User: The target is a VapC45 PIN like domain-containing protein from Terriglobia bacterium.

Target sequence: MGDPPERSRKQFDGSQQQPPHDDFVLFLDENLHKCAPILSVLEQANIRYKRHTDIFEPGVLDEVWLPKVCQHGWIVLTKDKGIRYNELEIRAIISNKGREFVFTSGNLSGAQMAEILSKALPKIQRLSQRVSAPFIASITQKGEVHVRYDENGSVYEQRRKARSK

Starting minibinder: NIYKFAEELAKEIKENFKELSIDELAEKIAEKVKENMSEDLYENLLFYVEMFIEDYYPKEVTEFAVDLMFEIFEKLQ

Folding the sequences together gives this model.
């Protein structure tokens, strides 16, 4: 007599129309894609990854590869390039509903970034499951992970707007 | 270089956070930032300062810096 509840089937159908977040794939940009210590950490942790060099020609513009990476649902891993990086990269990630993690400490060696990544990976995975795209998050030297930008702007700008109203 | 400047600002914050109010220190830091950085780099600089403080200084400095960064940002507007 007891048919399965129709509610669970209907909810399942609605849930199945969005790509699942359980498909965790990192995309290593041109700053990281040849860093053997980082690749070793990812491989030892059984983390799926793609590399810029395997998919794109060298020097291809961010406005070309970022939309494609974001369309796949891949999460960009990069290191901070300083001056101009933030405005153009932020706009590209946010407008493409992307997700990005950035090593933000100064002149880190590949070995230093790998050690930091080993500490940060569980937090990166958890944040990626719990926080909706788009966002950009920083990775500190101690492996802490902080969202800095989302579709509403930087965390500083969001606090300023909240204060003024 | 922006990273070196951020480290210098973080050290100044560490040296003064017990002696100056948030408003006084924010005004002092904001003045230095305006003198040394273009406006398009302000947020990057503040993120670097905050991250350096979190990585290298005790929690009491980090907790003070949370509100301090926002006050600096406000004075830069």
């Amino acid at each position: 007599m007891g048919d399965p509840p129709e509610r669970s089937r209907k909810q399942f159908d609605g849930s199945q129309q969005q790509p699942p977040h359980d498909d965790f794939v990192l995309f290593l940009d041109e700053n990281l894609h040849k860093c053997a210590p980082i690749l070793s950490v990812l491989e030892q942790a059984n983390i799926r990854y793609k590399r810029h060099t395997d998919i794109f020609e060298p020097g291809v513009l961010d406005e070309v590869w970022l939309p494609k990476v974001c369309q796949h649902g891949w999460i960009v891993l990069t290191k901070d390039k300083g001056i101009r990086y933030n405005e153009l990269e932020i706009r590209a990630i946010i407008s493409n509903k992307g997700r990005e993690f950035v090593f933000t400490s100064g002149n880190l060696s590949g070995a230093q970034m790998a050690e930091i990544l080993s500490k940060a990976l569980p937090k990166i995975q958890r944040l990626s499951q719990r926080v909706s795209a788009p966002f950009i998050a920083s990775i500190t030297q101690k492996g802490e992970v902080h969202v800095r930008y989302d579709e509403n702007g930087s965390v500083y700008e969001q606090r300023r707007k909240a204060r003024s109203k | 270089n922006i990273y070196k400047f951020a480290e210098e600002l973080a050290k100044e914050i560490k040296e003064n956070f017990k002696e100056l109010s948030i408003d006084e220190l924010a005004e002092k830091i904001a003045e230095k930032v305006k003198e040394n950085m273009s406006e398009d780099l302000y947020e990057n600089l503040l993120f670097y300062v905050e991250m350096f403080i979190e990585d290298y200084y005790p929690k009491e400095v980090t907790e003070f810096a949370v509100d301090l960064m926002f006050e600096i940002f406000e004075k830069l507007q």

Every structure and binding effect discussed here is computed, not measured.

The first step changes the binder from E to N at position 54, in helix 3, where the glutamate rests against target H146 and hydrogen-bonds to it. What happens?

Reply: The change is predicted to be harmful, so the starting design remains the incumbent, the best so far. The backbone of N54 hydrogen-bonds to target K142, but the H146 contacts disappear, and binder M51 leaves target R148. Asparagine is probably too short to reach the histidine.

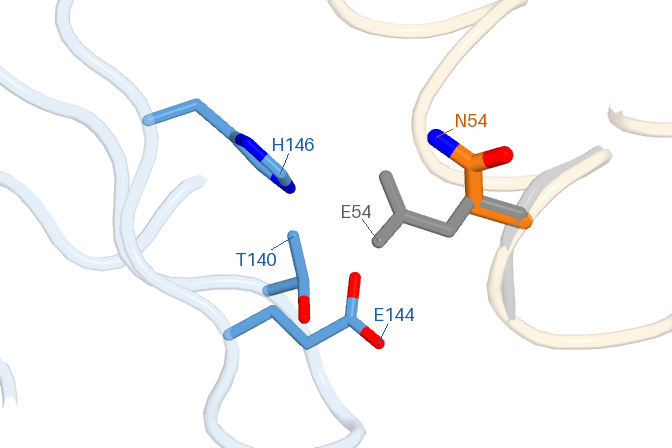
E to N at position 54, with the old side chain gray, the new one orange, and target T140, E144 and H146 blue. In every panel, a dashed line is a polar contact in that particular model; a bond that most other predictions lack is treated as absent in the text.

User: What about M to D at position 51? This helix 3 methionine lies against target T140 and R148.

Reply: Predicted affinity is much higher, and this design becomes the incumbent. D51 still touches target T140, while forming a salt bridge with R148 and a hydrogen bond to T104. A carboxylate likely suits this polar, positively charged patch better than a greasy side chain.

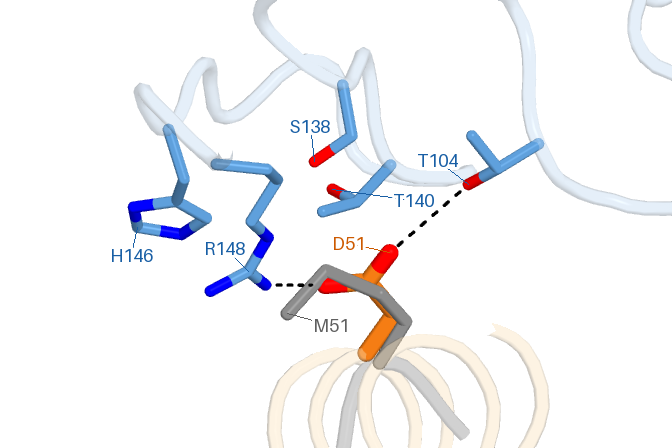
M to D at position 51, with target T104, T140 and R148.

User: Next come L to K at position 46 and Q to N at position 77. Binder L46, in helix 3, meets target Y156 through packing and a backbone hydrogen bond, while the terminal Q77 touches target R160.

Reply: Together they are predicted to be very damaging. The model cannot place the binder reliably, so there are no new contacts to read. A charged lysine may fit poorly against the aromatic ring, but neither change can be blamed individually.

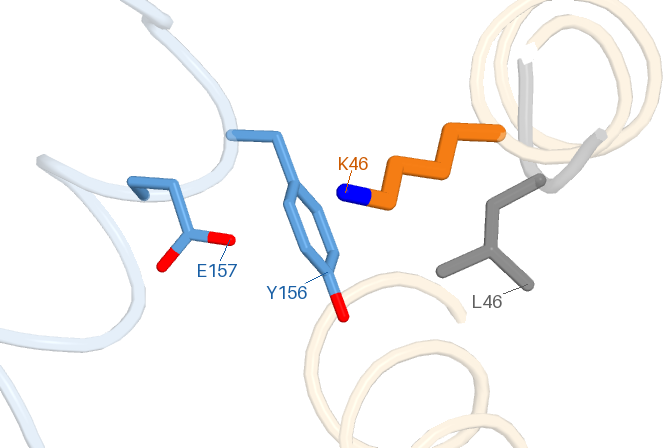
L to K at position 46, with target Y156 and E157.

User: And L to M at position 46 alone, replacing that same leucine beside target Y156?

Reply: The predicted effect is strongly negative. M46 still touches target Y156, although the backbone hydrogen bond is gone. Being hydrophobic seems insufficient here, and leucine's branched shape may seat the ring better than flexible methionine does.

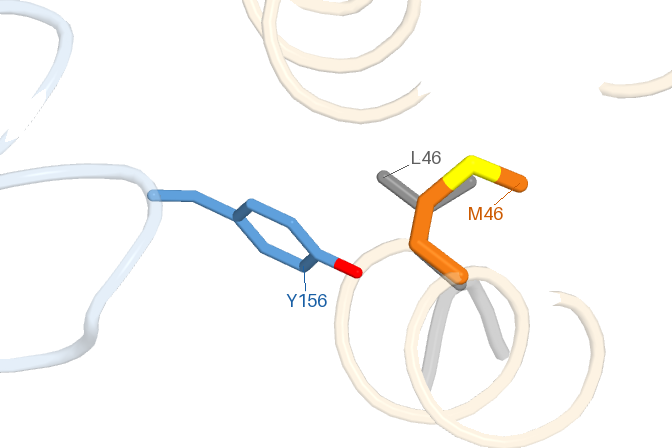
L to M at position 46, beside target Y156.

User: Binder F47, in helix 3, nestles among target R148, Y149, V155 and Y156. How does F to N at position 47 fare?

Reply: Predicted affinity is far lower, and no dependable bound arrangement emerges. A small polar amide probably cannot fill the space that the phenyl ring occupies.

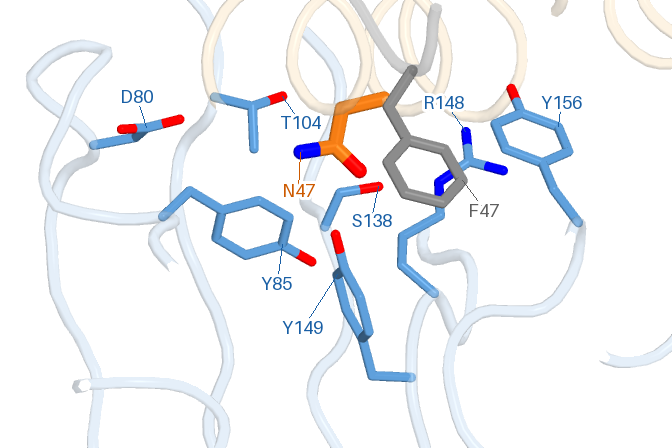
F to N at position 47, overlaid on the earlier pose, with target R148, Y149 and Y156.

User: This step pairs E to D at position 43 with D to N at position 55, both in helix 3. Binder E43 hydrogen-bonds to target Y149 and S154. Binder D55 hydrogen-bonds to target T140 and the backbone of Q141 and K142.

Reply: The pair is predicted to be very harmful. D43 keeps the bond to target S154 but loses Y149, and N55 merely rests against target Q141, without the aspartate's hydrogen bonds. Shorter reach at 43 and the missing carboxylate at 55 could both matter, but this step cannot separate them.

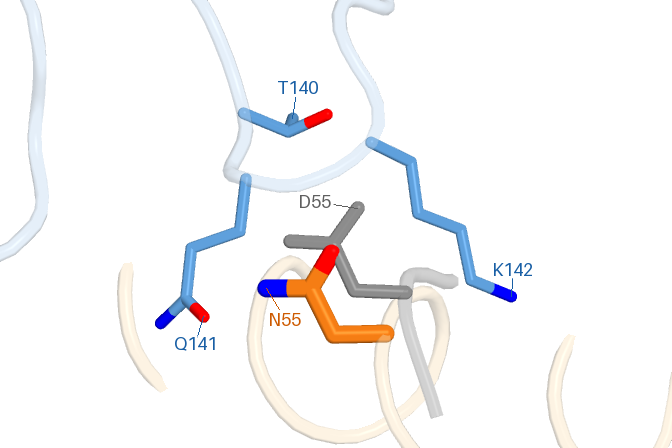
D to N at position 55, with target T140, Q141 and K142.

User: What about F to E at position 47, where the ring touches target R148 as well as Y149, V155 and Y156?

Reply: It is predicted to be severely damaging, and the binder's placement becomes uncertain. Any attraction to the arginine apparently fails to make up for the lost aromatic packing.

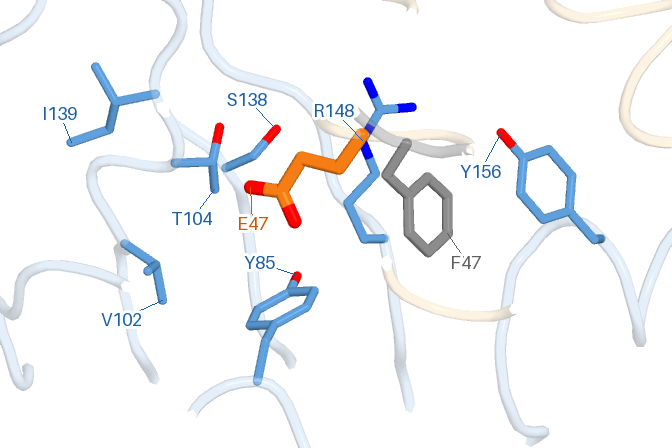
F to E at position 47, overlaid on the earlier pose, with target Y85, R148 and Y156.

User: Now take P to S at position 58, in a binder loop, with T to S at position 62, in helix 4. Neither original residue touches the target consistently.

Reply: The predicted effect is positive, and both changes join D51 in the incumbent. Neither serine makes a lasting target contact, so the contacts do not explain the gain. The loop and helix may settle differently, but neither change can be credited alone.

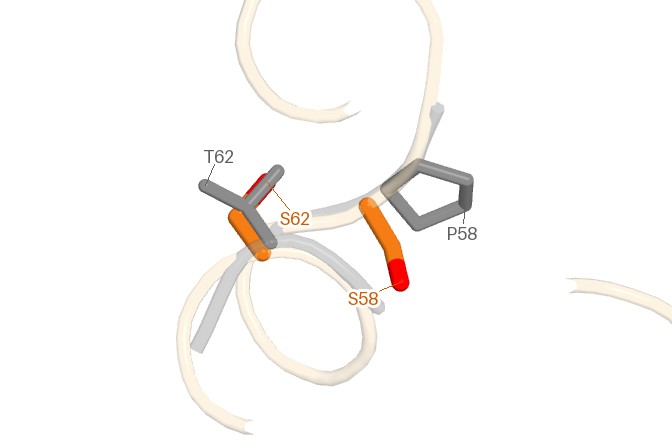
P to S at position 58 and T to S at position 62, with no target residue near enough to draw.

User: How about F to D at position 47, replacing the ring that sits among target R148, Y149, V155 and Y156?

Reply: Predicted affinity is much lower, with no trustworthy model of the complex. Aspartate, like asparagine and glutamate, probably lacks the broad nonpolar surface that this site favors.

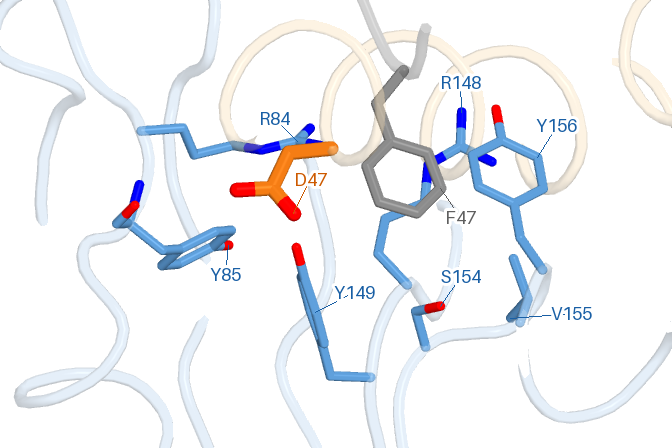
F to D at position 47, overlaid on the earlier pose, with target R148, Y149, V155 and Y156.

User: Suppose F to N at position 47 comes with E to D at position 54. The ring has the same neighbors, and binder E54 hydrogen-bonds to target H146 while lying against the similarly charged target E144.

Reply: The combination is predicted to be highly damaging, and its binding geometry is unresolved. Asparagine at 47 has a similar effect alone, so this says little about aspartate at 54.

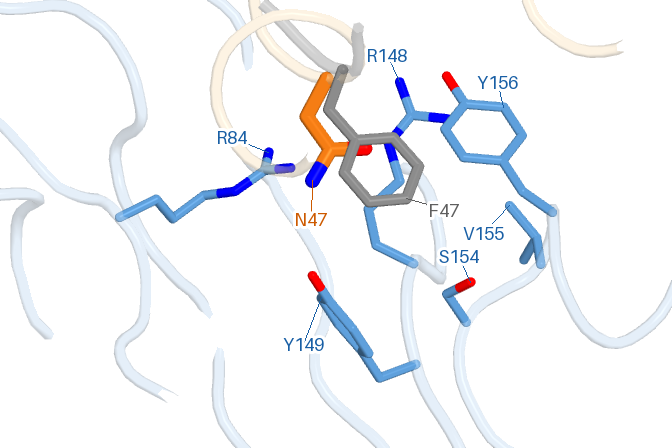
F to N at position 47, overlaid on the earlier pose, with target R84, R148, Y149 and Y156.

User: In helix 4, binder F73 leans on target Y156, E157 and R160. What does F to L at position 73 do?

Reply: It has a large negative predicted effect. L73 retains target Y156 but loses E157 and R160, and the salt bridge from binder D67 to target R159 also goes. The larger ring probably spans this stretch of target helix and steadies neighboring contacts.

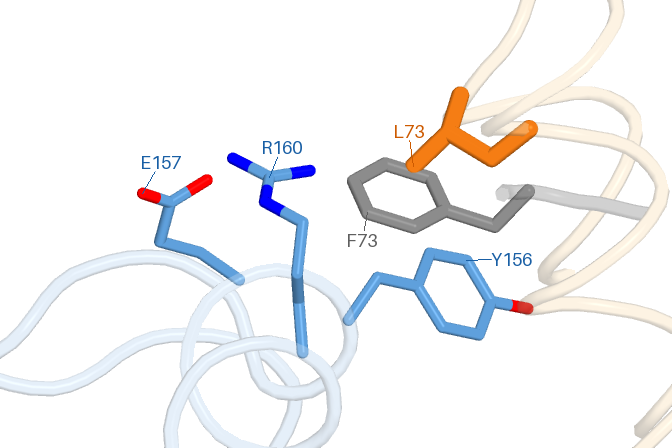
F to L at position 73, with target Y156, E157 and R160.

User: Next is E to M at position 50. This helix 3 glutamate forms a salt bridge with target R148 and a hydrogen bond to target Y156.

Reply: The change is predicted to be very harmful. M50 only grazes target Y156, and the salt bridge is lost. Methionine has a similar length, so the carboxylate is likely what counts.

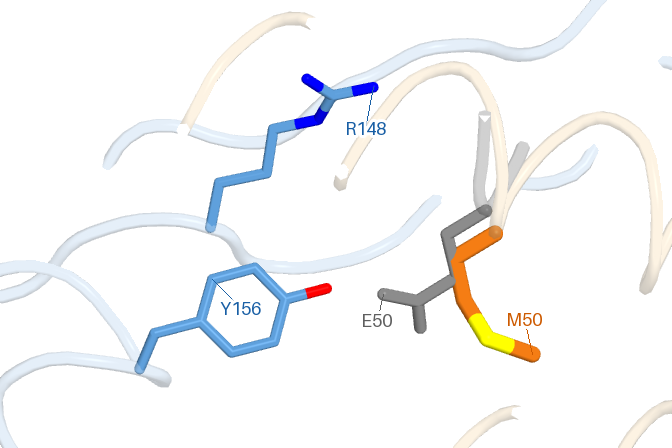
E to M at position 50, with target R148 and Y156.

User: And E to G at position 71, where the helix 4 glutamate pairs with target R163?

Reply: Predicted affinity is lower. G71 has no persistent contact with the target. The missing salt bridge is a plausible cause, and glycine may also loosen the helix.

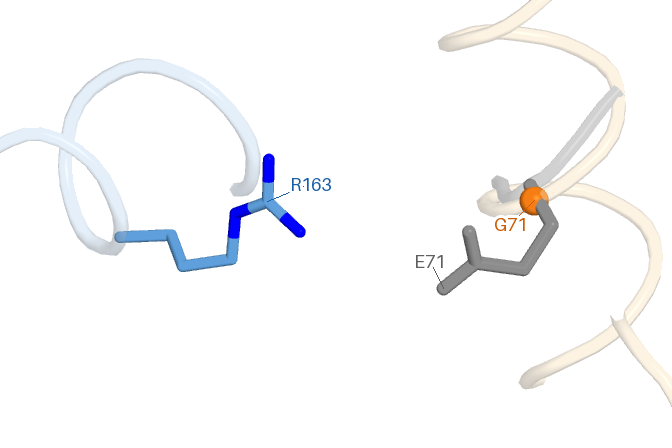
E to G at position 71, with target R163.

User: What does E to D at position 43 do by itself? The glutamate hydrogen-bonds to target Y149 and S154, close to the negative charge of target E157.

Reply: It is predicted to be harmful. D43 keeps the bond to target S154, while binder N44 takes over the one to target Y149. The shorter acid may cover this surface less well. The penalty is milder than for the earlier pair, suggesting that D to N at position 55 adds harm, although the incumbents differ.

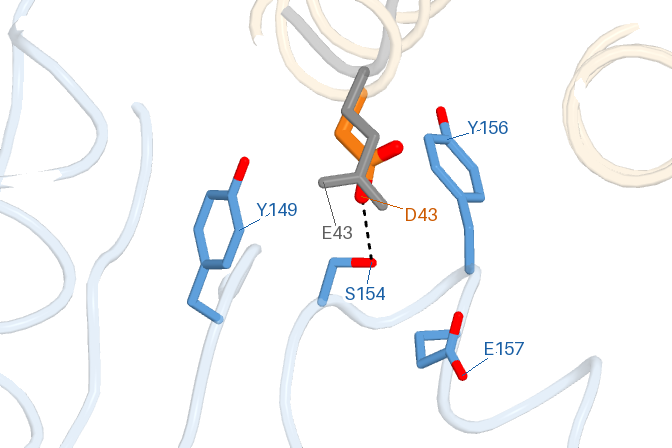
E to D at position 43, with target Y149, S154 and E157.

User: Binder D51 forms a salt bridge with target R148, hydrogen-bonds to T104 and touches T140. How does D to H at position 51 compare?

Reply: The predicted effect is sharply negative. H51 stays against target T140 and finds a hydrogen bond to S138, but loses the links to R148 and T104. Since methionine also trails aspartate, a compact negative side chain appears to suit this position.

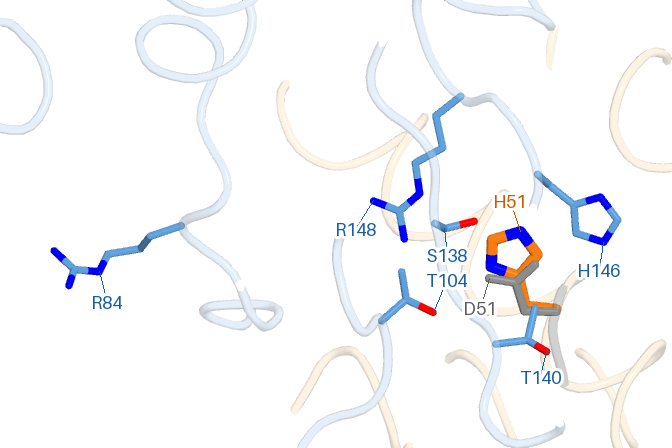
D to H at position 51, with target T104, S138, T140 and R148.

User: What about E to I at position 43, replacing the glutamate that bonds to target Y149 and S154 near E157?

Reply: This is predicted to be advantageous, and it enters the incumbent. I43 gives up the hydrogen bonds and lies against target S154 and E157. Binder F47 gains contact with target Y85 and S154, and binder Y3 shifts from target S105 and G106 to D80. Isoleucine probably adds packing while removing charge repulsion, whereas aspartate keeps the negative charge.

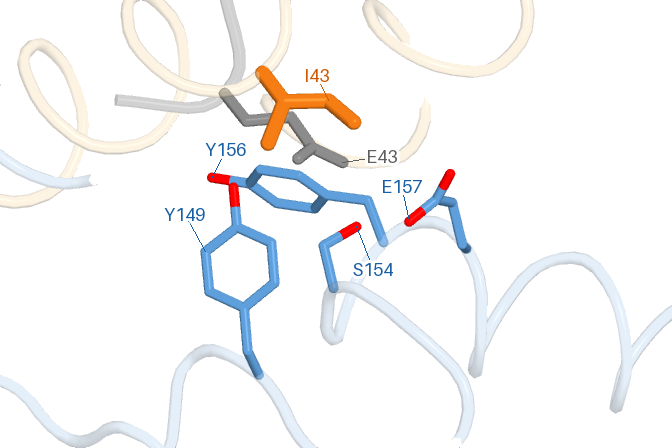
E to I at position 43, with target Y149, S154 and E157.

User: Which design is best overall?

Reply: It carries E to I at position 43, M to D at position 51, P to S at position 58 and T to S at position 62. Its predicted affinity is far higher than the starting design's, and its interface is modelled with confidence.

Final sequence: NIYKFAEELAKEIKENFKELSIDELAEKIAEKVKENMSEDLYINLLFYVEDFIEDYYSKEVSEFAVDLMFEIFEKLQ

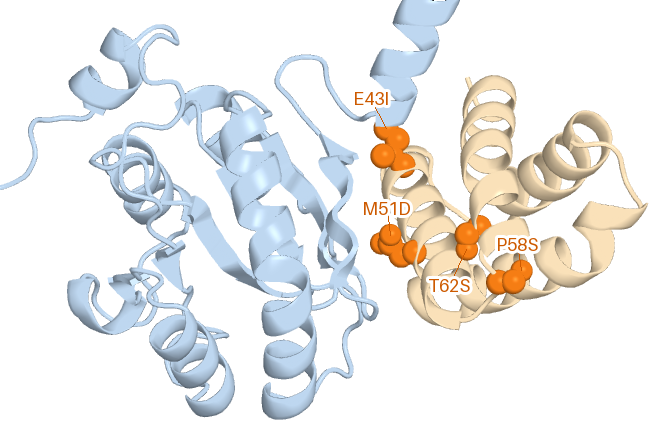
The whole final complex, with the target pale blue, the binder pale orange and the changed side chains as orange spheres.

User: What does this target want from a binder?

Reply: The predictions favor a hydrophobic center on binder helices 3 and 4, built around target Y156. That means aromatic rings at 47 and 73 and leucine at 46, with a nonpolar side chain such as isoleucine at 43, beside target E157.

They also favor acids facing the target's arginines. Binder E50 and D51 pair with target R148, D51 also reaches target R84 in the final model, and binder E71 pairs with target R163. Glutamate at 54 suits target H146, and aspartate at 55 probably suits the region around target Q141. The serines at 58 and 62 are favored as a pair, for unclear reasons.

The predictions argue against small polar or acidic residues at 47, leucine in place of the ring at 73, and removing the acids at 50, 51, 54 or 71. Even conservative changes, such as methionine at 46 or aspartate at 43, lower predicted affinity, so shape and reach appear to matter alongside chemical class.